# Side-chain replacements in a minibinder against Clostridium coenzyme F420:L-glutamate ligase

The target is coenzyme F420:L-glutamate ligase from Clostridium.

Target sequence: MVNWIVIENTEEVQRISEKVALKLEKIGPVMFSVGRFINKNVRKMLSAYTEICKGMQKEFAGHVAAGKERRDTIFFNAPHLVIAYADTRNMVAHDACITALTHLELAAHSYGIGTCWSGVLGVYSNLTPSFAKELGIPKNNEIVGALMIGYPDVEYRSIPMREKPRVIWK

Starting binder: PSKEEKLAELLLKVARYAIDDDDPTPEELKEILEELYELLKEVYPDMSDEQAIEVIKEFIKLFQ

Co-folded model of the target and the binder:
Amino acid sequence: MVNWIVIENTEEVQRISEKVALKLEKIGPVMFSVGRFINKNVRKMLSAYTEICKGMQKEFAGHVAAGKERRDTIFFNAPHLVIAYADTRNMVAHDACITALTHLELAAHSYGIGTCWSGVLGVYSNLTPSFAKELGIPKNNEIVGALMIGYPDVEYRSIPMREKPRVIWK
Amino acid sequence: PSKEEKLAELLLKVARYAIDDDDPTPEELKEILEELYELLKEVYPDMSDEQAIEVIKEFIKLFQ
């Protein structure tokens, strides 16, 4: 079963963006330090993990720097977010969420609505369990993915649009 | 899951406490540190007790 959270209020999306950007200032260095610790002290861990942590730190530092310049590179000033979550114990529900988000992305195309996946929100939510709790997401559930939603203009990385889903507005 | 995977997951669990400002209780911290110690000894059976304790201390310093 796929569950949805729609954040229509642009001020709330901006608040979340700022919260994520501030937390990334802590997440980046911590993950890099953990990666270095593992490489030094747990030599059987794959070097790929360490490289991923390095890459994440660099990417996150970019988001933090942009935020200090009041540029939103987390959600790119998108006015709305759509979040899909599911029970972690249901193996099919995770894939169903990915499929539903993809369907929503394609559906948005037919309505002239721009969408983009938010990978940063995915990483943030995995490392910040209190975020799911604040959104009212039940125990044993996790955020599977999120789409940034907005109307296209000449500056976005254009995405096909589709039909309006049934949603609960916040 | 392998012993190495269990160790990595436990290290990540500790990192989440530090990141999310969700400090463990003293009892939770003790249990985590004991589990870390046991896993280190399982992964590195030749590691001395003193070495294992020092590795754990270095890890904890990453967060404070």

All structures and binding effects here are computed and would need confirming by experiment.

## A18G

The predicted affinity with A18G trails that of the parent, the starting binder. Neither is placed reliably on the target, so contacts cannot explain this helix 1 result.

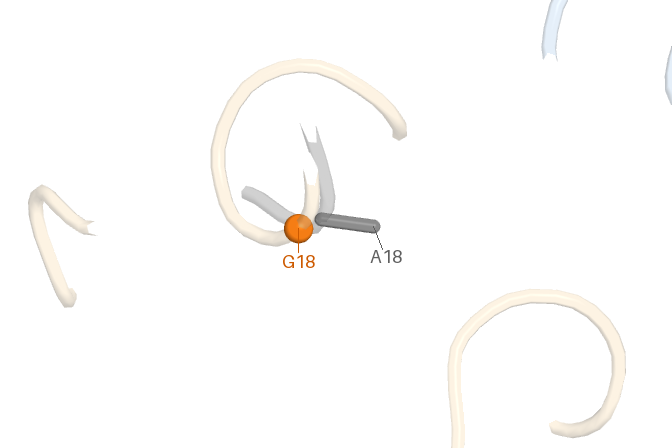
Binder A18G, old side chain gray and new orange; target residues, blue in these close-ups, are too distant to appear. Here and below, any dashes link polar atoms that lie close in one sampled model; the description keeps to bonds found in a majority of the models.

## E4V+Y44W

Introducing E4V+Y44W lowers predicted affinity. These replacements, in helix 1 and the loop after helix 2, still yield no dependable binding mode to interpret. The starting binder remains the parent.

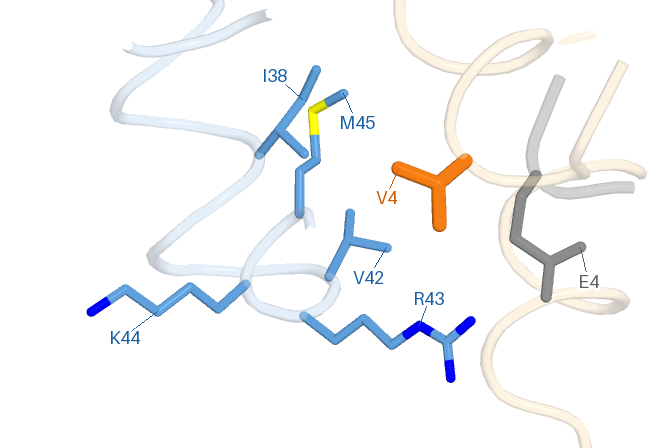
Binder E4V with target I38, V42, R43, K44 and M45.

## F59Y

For F59Y, the computed binding verdict is strongly favorable. The binder now docks convincingly, with Y59 in helix 3 resting against target V34 and F37. An aromatic ring suits that hydrophobic patch, but phenylalanine has one too, and the contacts don't reveal why the hydroxyl helps. This mutant becomes the parent.

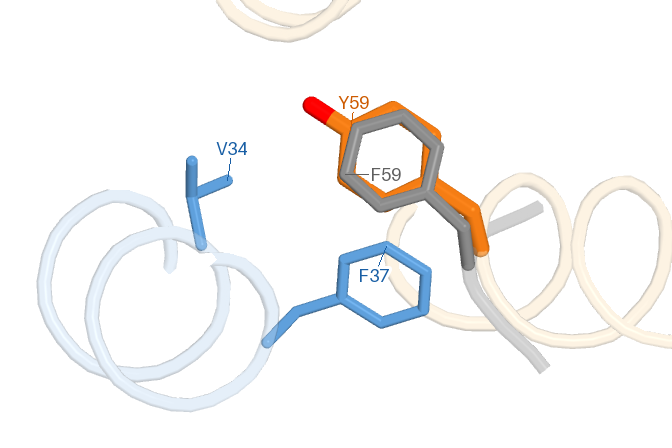
Binder F59Y with target V34 and F37.

## L33K

The L33K mutant's modelled binding underperforms the parent's. Position 33, in helix 2, has no lasting target contact as either residue. Elsewhere, binder R16 loses a hydrogen bond to target N126, while binder I19 and Y59 lose packing against target K23 and V34, respectively. The new charge may disturb how the binder's helices sit together. L33 stays.

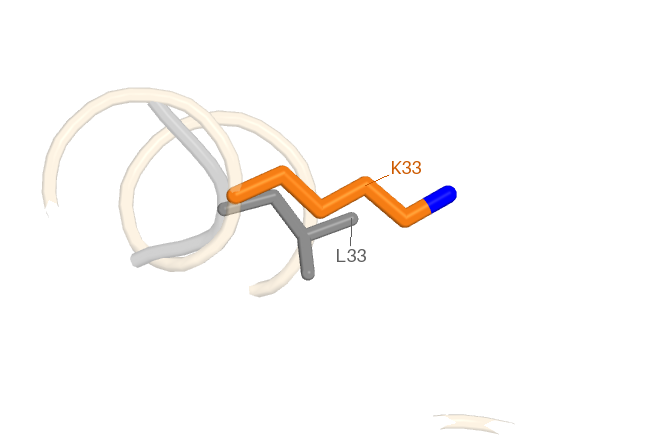
Binder L33K, with the old binder superimposed on the new pose and no target residue near enough to draw.

## A15G

The expected effect of A15G on affinity is strongly detrimental. Binder A15 only grazes target V34, yet with glycine the docking becomes uncertain. Glycine's flexibility may destabilize helix 1, so the cost could be structural. The parent is unchanged.

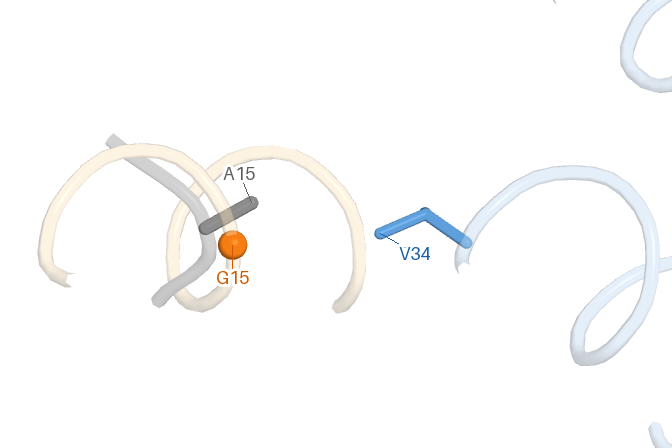
Binder A15G with target V34.

## L7I+Y44D

The predicted affinity with L7I+Y44D roughly equals the parent's. Isoleucine preserves binder position 7's packing against target V42, while D44 gives up the tyrosine's hydrogen bond to the target N41 backbone. Binder E4 picks up target V42 and R43, and binder F63 loses target V34. These shifts may cancel out, and neither replacement is kept.

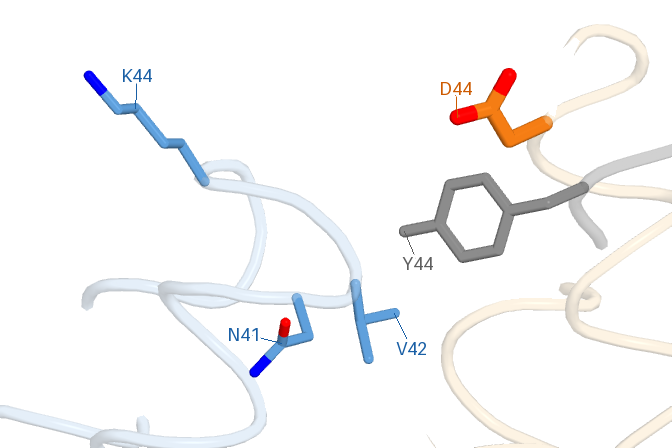
Binder Y44D with target N41, V42 and K44.

## Y44F+F63E

Introducing Y44F+F63E sharply lowers predicted affinity. In the parent, Y44 hydrogen-bonds to the target N41 backbone, and F63 in helix 3 covers target V30 and V34. The mutant has no reliable placement. Putting a carboxylate against those valines seems the likelier problem, particularly as the preceding mutant tolerates losing Y44, but neither replacement is tested alone. Both are dropped.

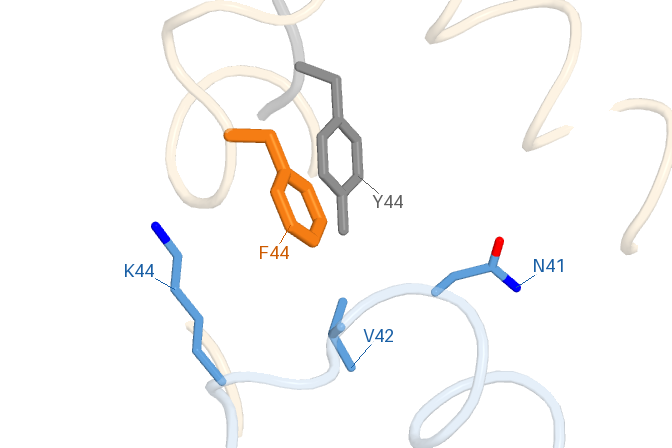
Binder Y44F with target N41, V42 and K44.

## A8W+D21S

For A8W+D21S, the computed verdict is strongly favorable. Binder A8 in helix 1 reaches only target I38, whereas tryptophan spans I38, Y49 and C53. Binder E4 and V43 also gain packing against target M45, and binder L7 against target L46.

In the loop after helix 1, S21 gives up the aspartate's salt bridge to target K23, and binder I19 stops packing against that lysine. The broad indole covering more hydrophobic surface plausibly outweighs those losses, although this mutant cannot separate the replacements. Both carry forward into the new parent.

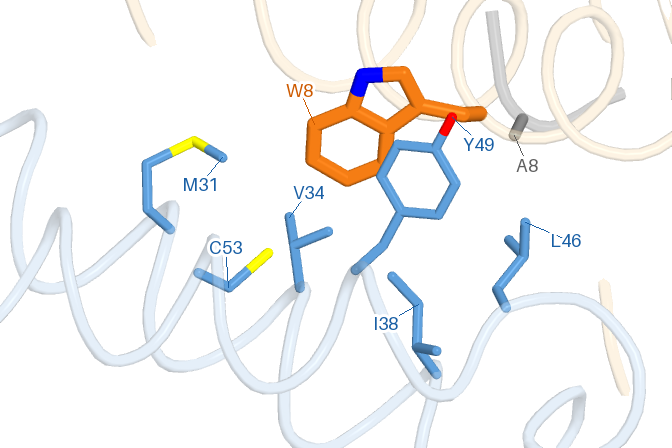
Binder A8W with target M31, V34, I38, L46, Y49 and C53.

## D22E+Y44E

The D22E+Y44E mutant's modelled binding outperforms the parent's. Binder loop position 22 makes no persistent contact before or after. Binder Y44 packs against target V42, K44 and M45 and hydrogen-bonds to the V42 and M45 backbones, while E44 only brushes these residues. Binder E4 gains target L46, and binder D20 loses target P129.

The contacts don't readily explain the gain, though glutamate may suit the positive charge around target R43 and K44. This mutant becomes the parent.

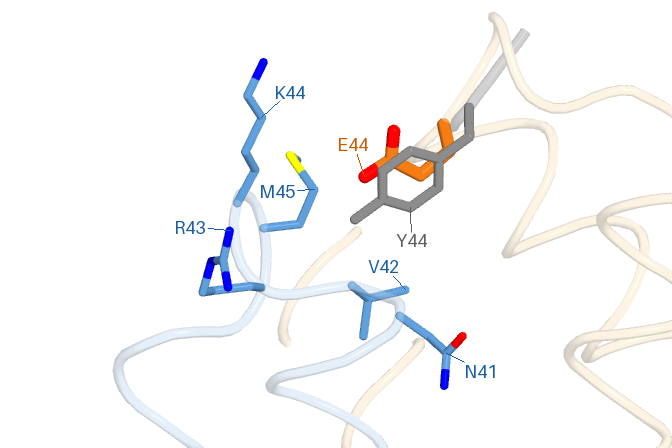
Binder Y44E with target N41, V42, R43, K44 and M45.

## L11M+I19W

The expected effect of L11M+I19W is strongly detrimental. Both positions lie in helix 1. Binder L11 sits against target F37 and I38, while binder I19 nestles among target I27, V30 and L127, its backbone hydrogen-bonding to target K23. The mutant no longer docks convincingly. Tryptophan may be too bulky here, or flexible methionine may fit less well than leucine. Neither is kept.

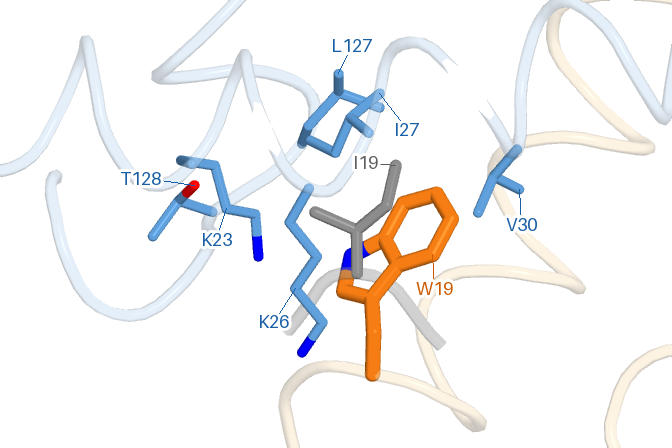
Binder I19W with target K23, K26, I27, V30, L127 and T128.

## E58D+F63W

The predicted affinity with E58D+F63W trails the parent's. In helix 3, binder E58 packs against target F37 and K40, forms a salt bridge with K40 and hydrogen-bonds to target N41. Aspartate keeps the charge but hardly reaches K40, suggesting that length matters.

Binder W63 still covers target V30 and V34, while binder Y59 loses V34 and binder W8 gains target I52. Either replacement could contribute to the decline, and the parent stands.

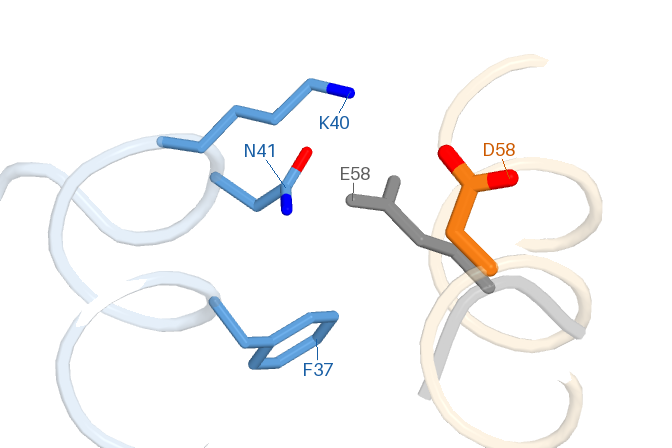
Binder E58D with target F37, K40 and N41.

## W8T

Introducing W8T sharply lowers predicted affinity. The tryptophan's packing against target I38, Y49 and C53 gives way to glancing contact with I38, V42 and Y49. Binder E4 loses target M45 and L46, and binder L7 shifts from target L46 to V42. This single replacement isolates W8's importance: small, polar threonine apparently cannot cover the same surface. W8 stays.

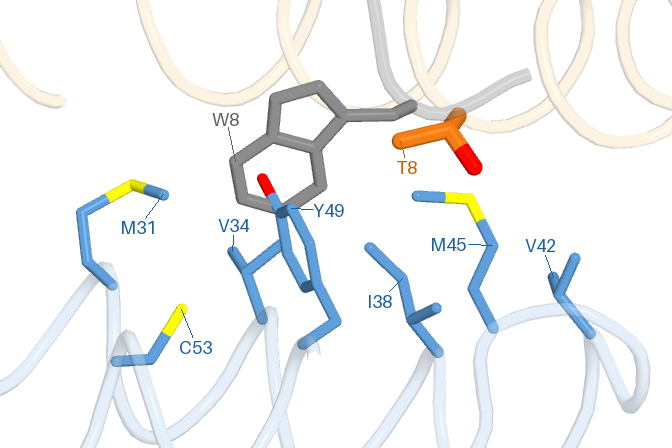
Binder W8T with target residues including I38, V42, Y49 and C53.

## R16E+I19V

For R16E+I19V, the computed verdict is strongly unfavorable. Binder R16 in helix 1 hydrogen-bonds to target N126, including its backbone, and lies against target L127 and P129. Glutamate reverses the charge and cannot donate those bonds, while valine shortens the side chain facing target I27, V30 and L127. Either could explain why docking becomes uncertain, and both are dropped.

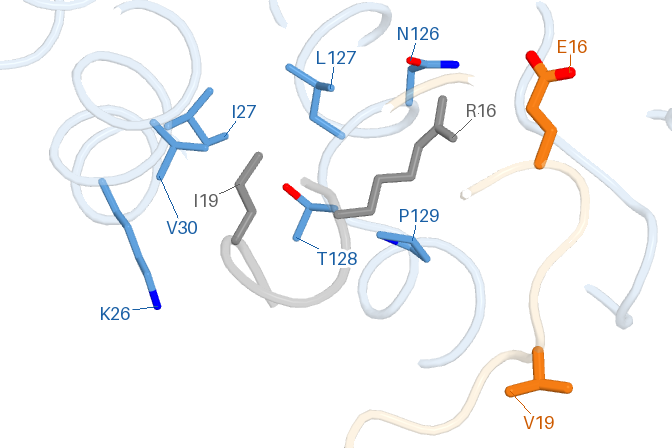
Binder R16E+I19V superimposed on the parent's pose, with target residues including I27, V30, N126, L127 and P129.

## W8A+S21D

The W8A+S21D mutant's modelled binding falls far below the parent's. Binder S21, which in this parent hydrogen-bonds to target K26, becomes an aspartate forming salt bridges with target K23 and K26. Binder A8, however, only skims target I38, and binder E4, L7 and L11 lose target M45, L46 and F37, respectively. Read alongside W8T, this suggests that the salt bridges cannot make up for the missing indole. The parent is retained.

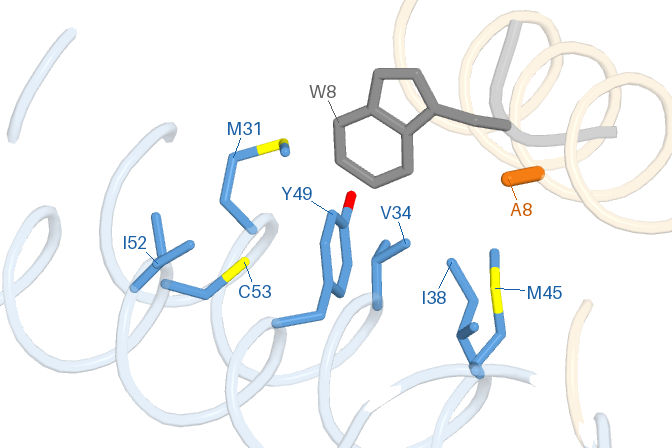
Binder W8A with target residues including I38, M45, Y49 and C53.

## E4D+Y59N

The expected effect of E4D+Y59N is strongly detrimental. In the parent, E4 lies along target M45 and L46, and Y59 against target V34 and F37. With both shortened, no dependable binding mode remains. Losing the ring is a plausible cause, given how much F59Y matters, but E4D may contribute. Neither carries forward.

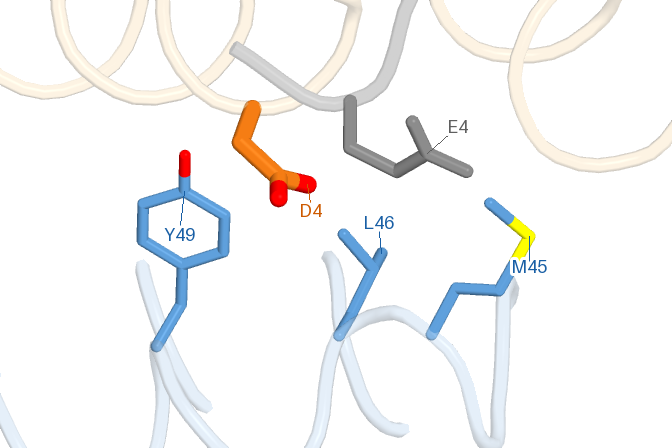
Binder E4D with target M45, L46 and Y49.

## W8I

The predicted affinity with W8I falls far short of the parent's. Isoleucine holds on to target Y49 but not I38 or C53. Binder L7, L11 and E58 also lose packing against target L46, F37 and K40, respectively. Hydrophobicity alone seems insufficient without the indole's reach and flat face, so W8 is kept.

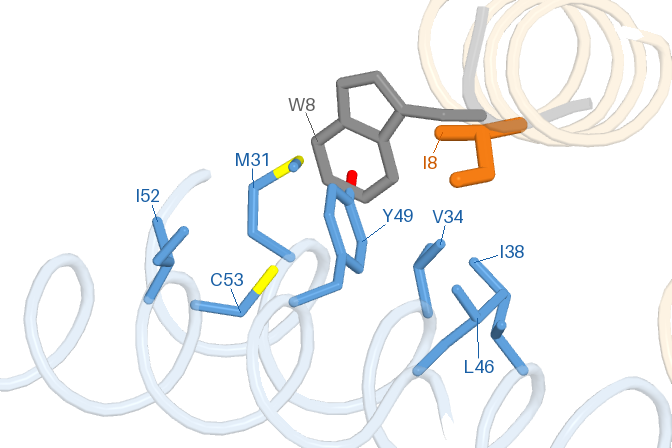
Binder W8I with target residues including I38, L46, Y49 and C53.

## What this target wants from a binder

The best design is A8W+D21S+D22E+Y44E+F59Y, with a confidently modelled interface and far better predicted binding than the start.

Final binder: PSKEEKLWELLLKVARYAIDSEDPTPEELKEILEELYELLKEVEPDMSDEQAIEVIKEYIKLFQ

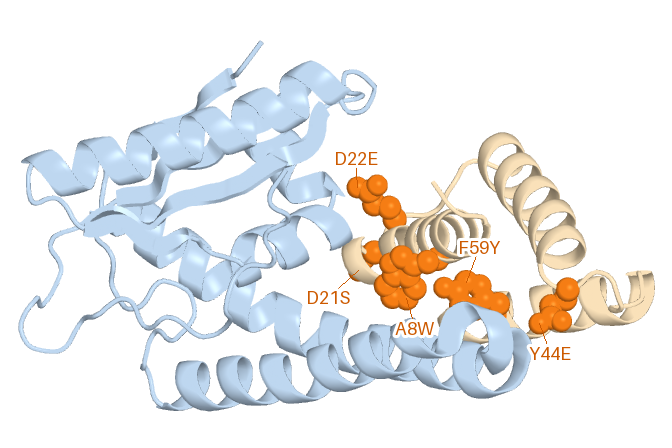
The final complex, with the target pale blue, the binder pale orange and side chains differing from the start as orange spheres.

The predictions favor a hydrophobic face built from binder helices 1 and 3. The clearest preferences are tryptophan at position 8, spanning target I38, Y49 and C53, and tyrosine at 59, against target V34 and F37. Paired replacements give less direct support for aliphatic L11 and I19 and aromatic F63 on the binder.

Around that face, again judging from pairs, the predictions favor long polar side chains: binder R16 donating hydrogen bonds to target N126, and binder E58 reaching target K40 and N41. Binder loop position 44 can accept an acidic residue.

They disfavor shrinking binder W8, placing glycine in helix 1 and putting lysine at binder position 33. A negative charge facing target V30 and V34 is probably also best avoided.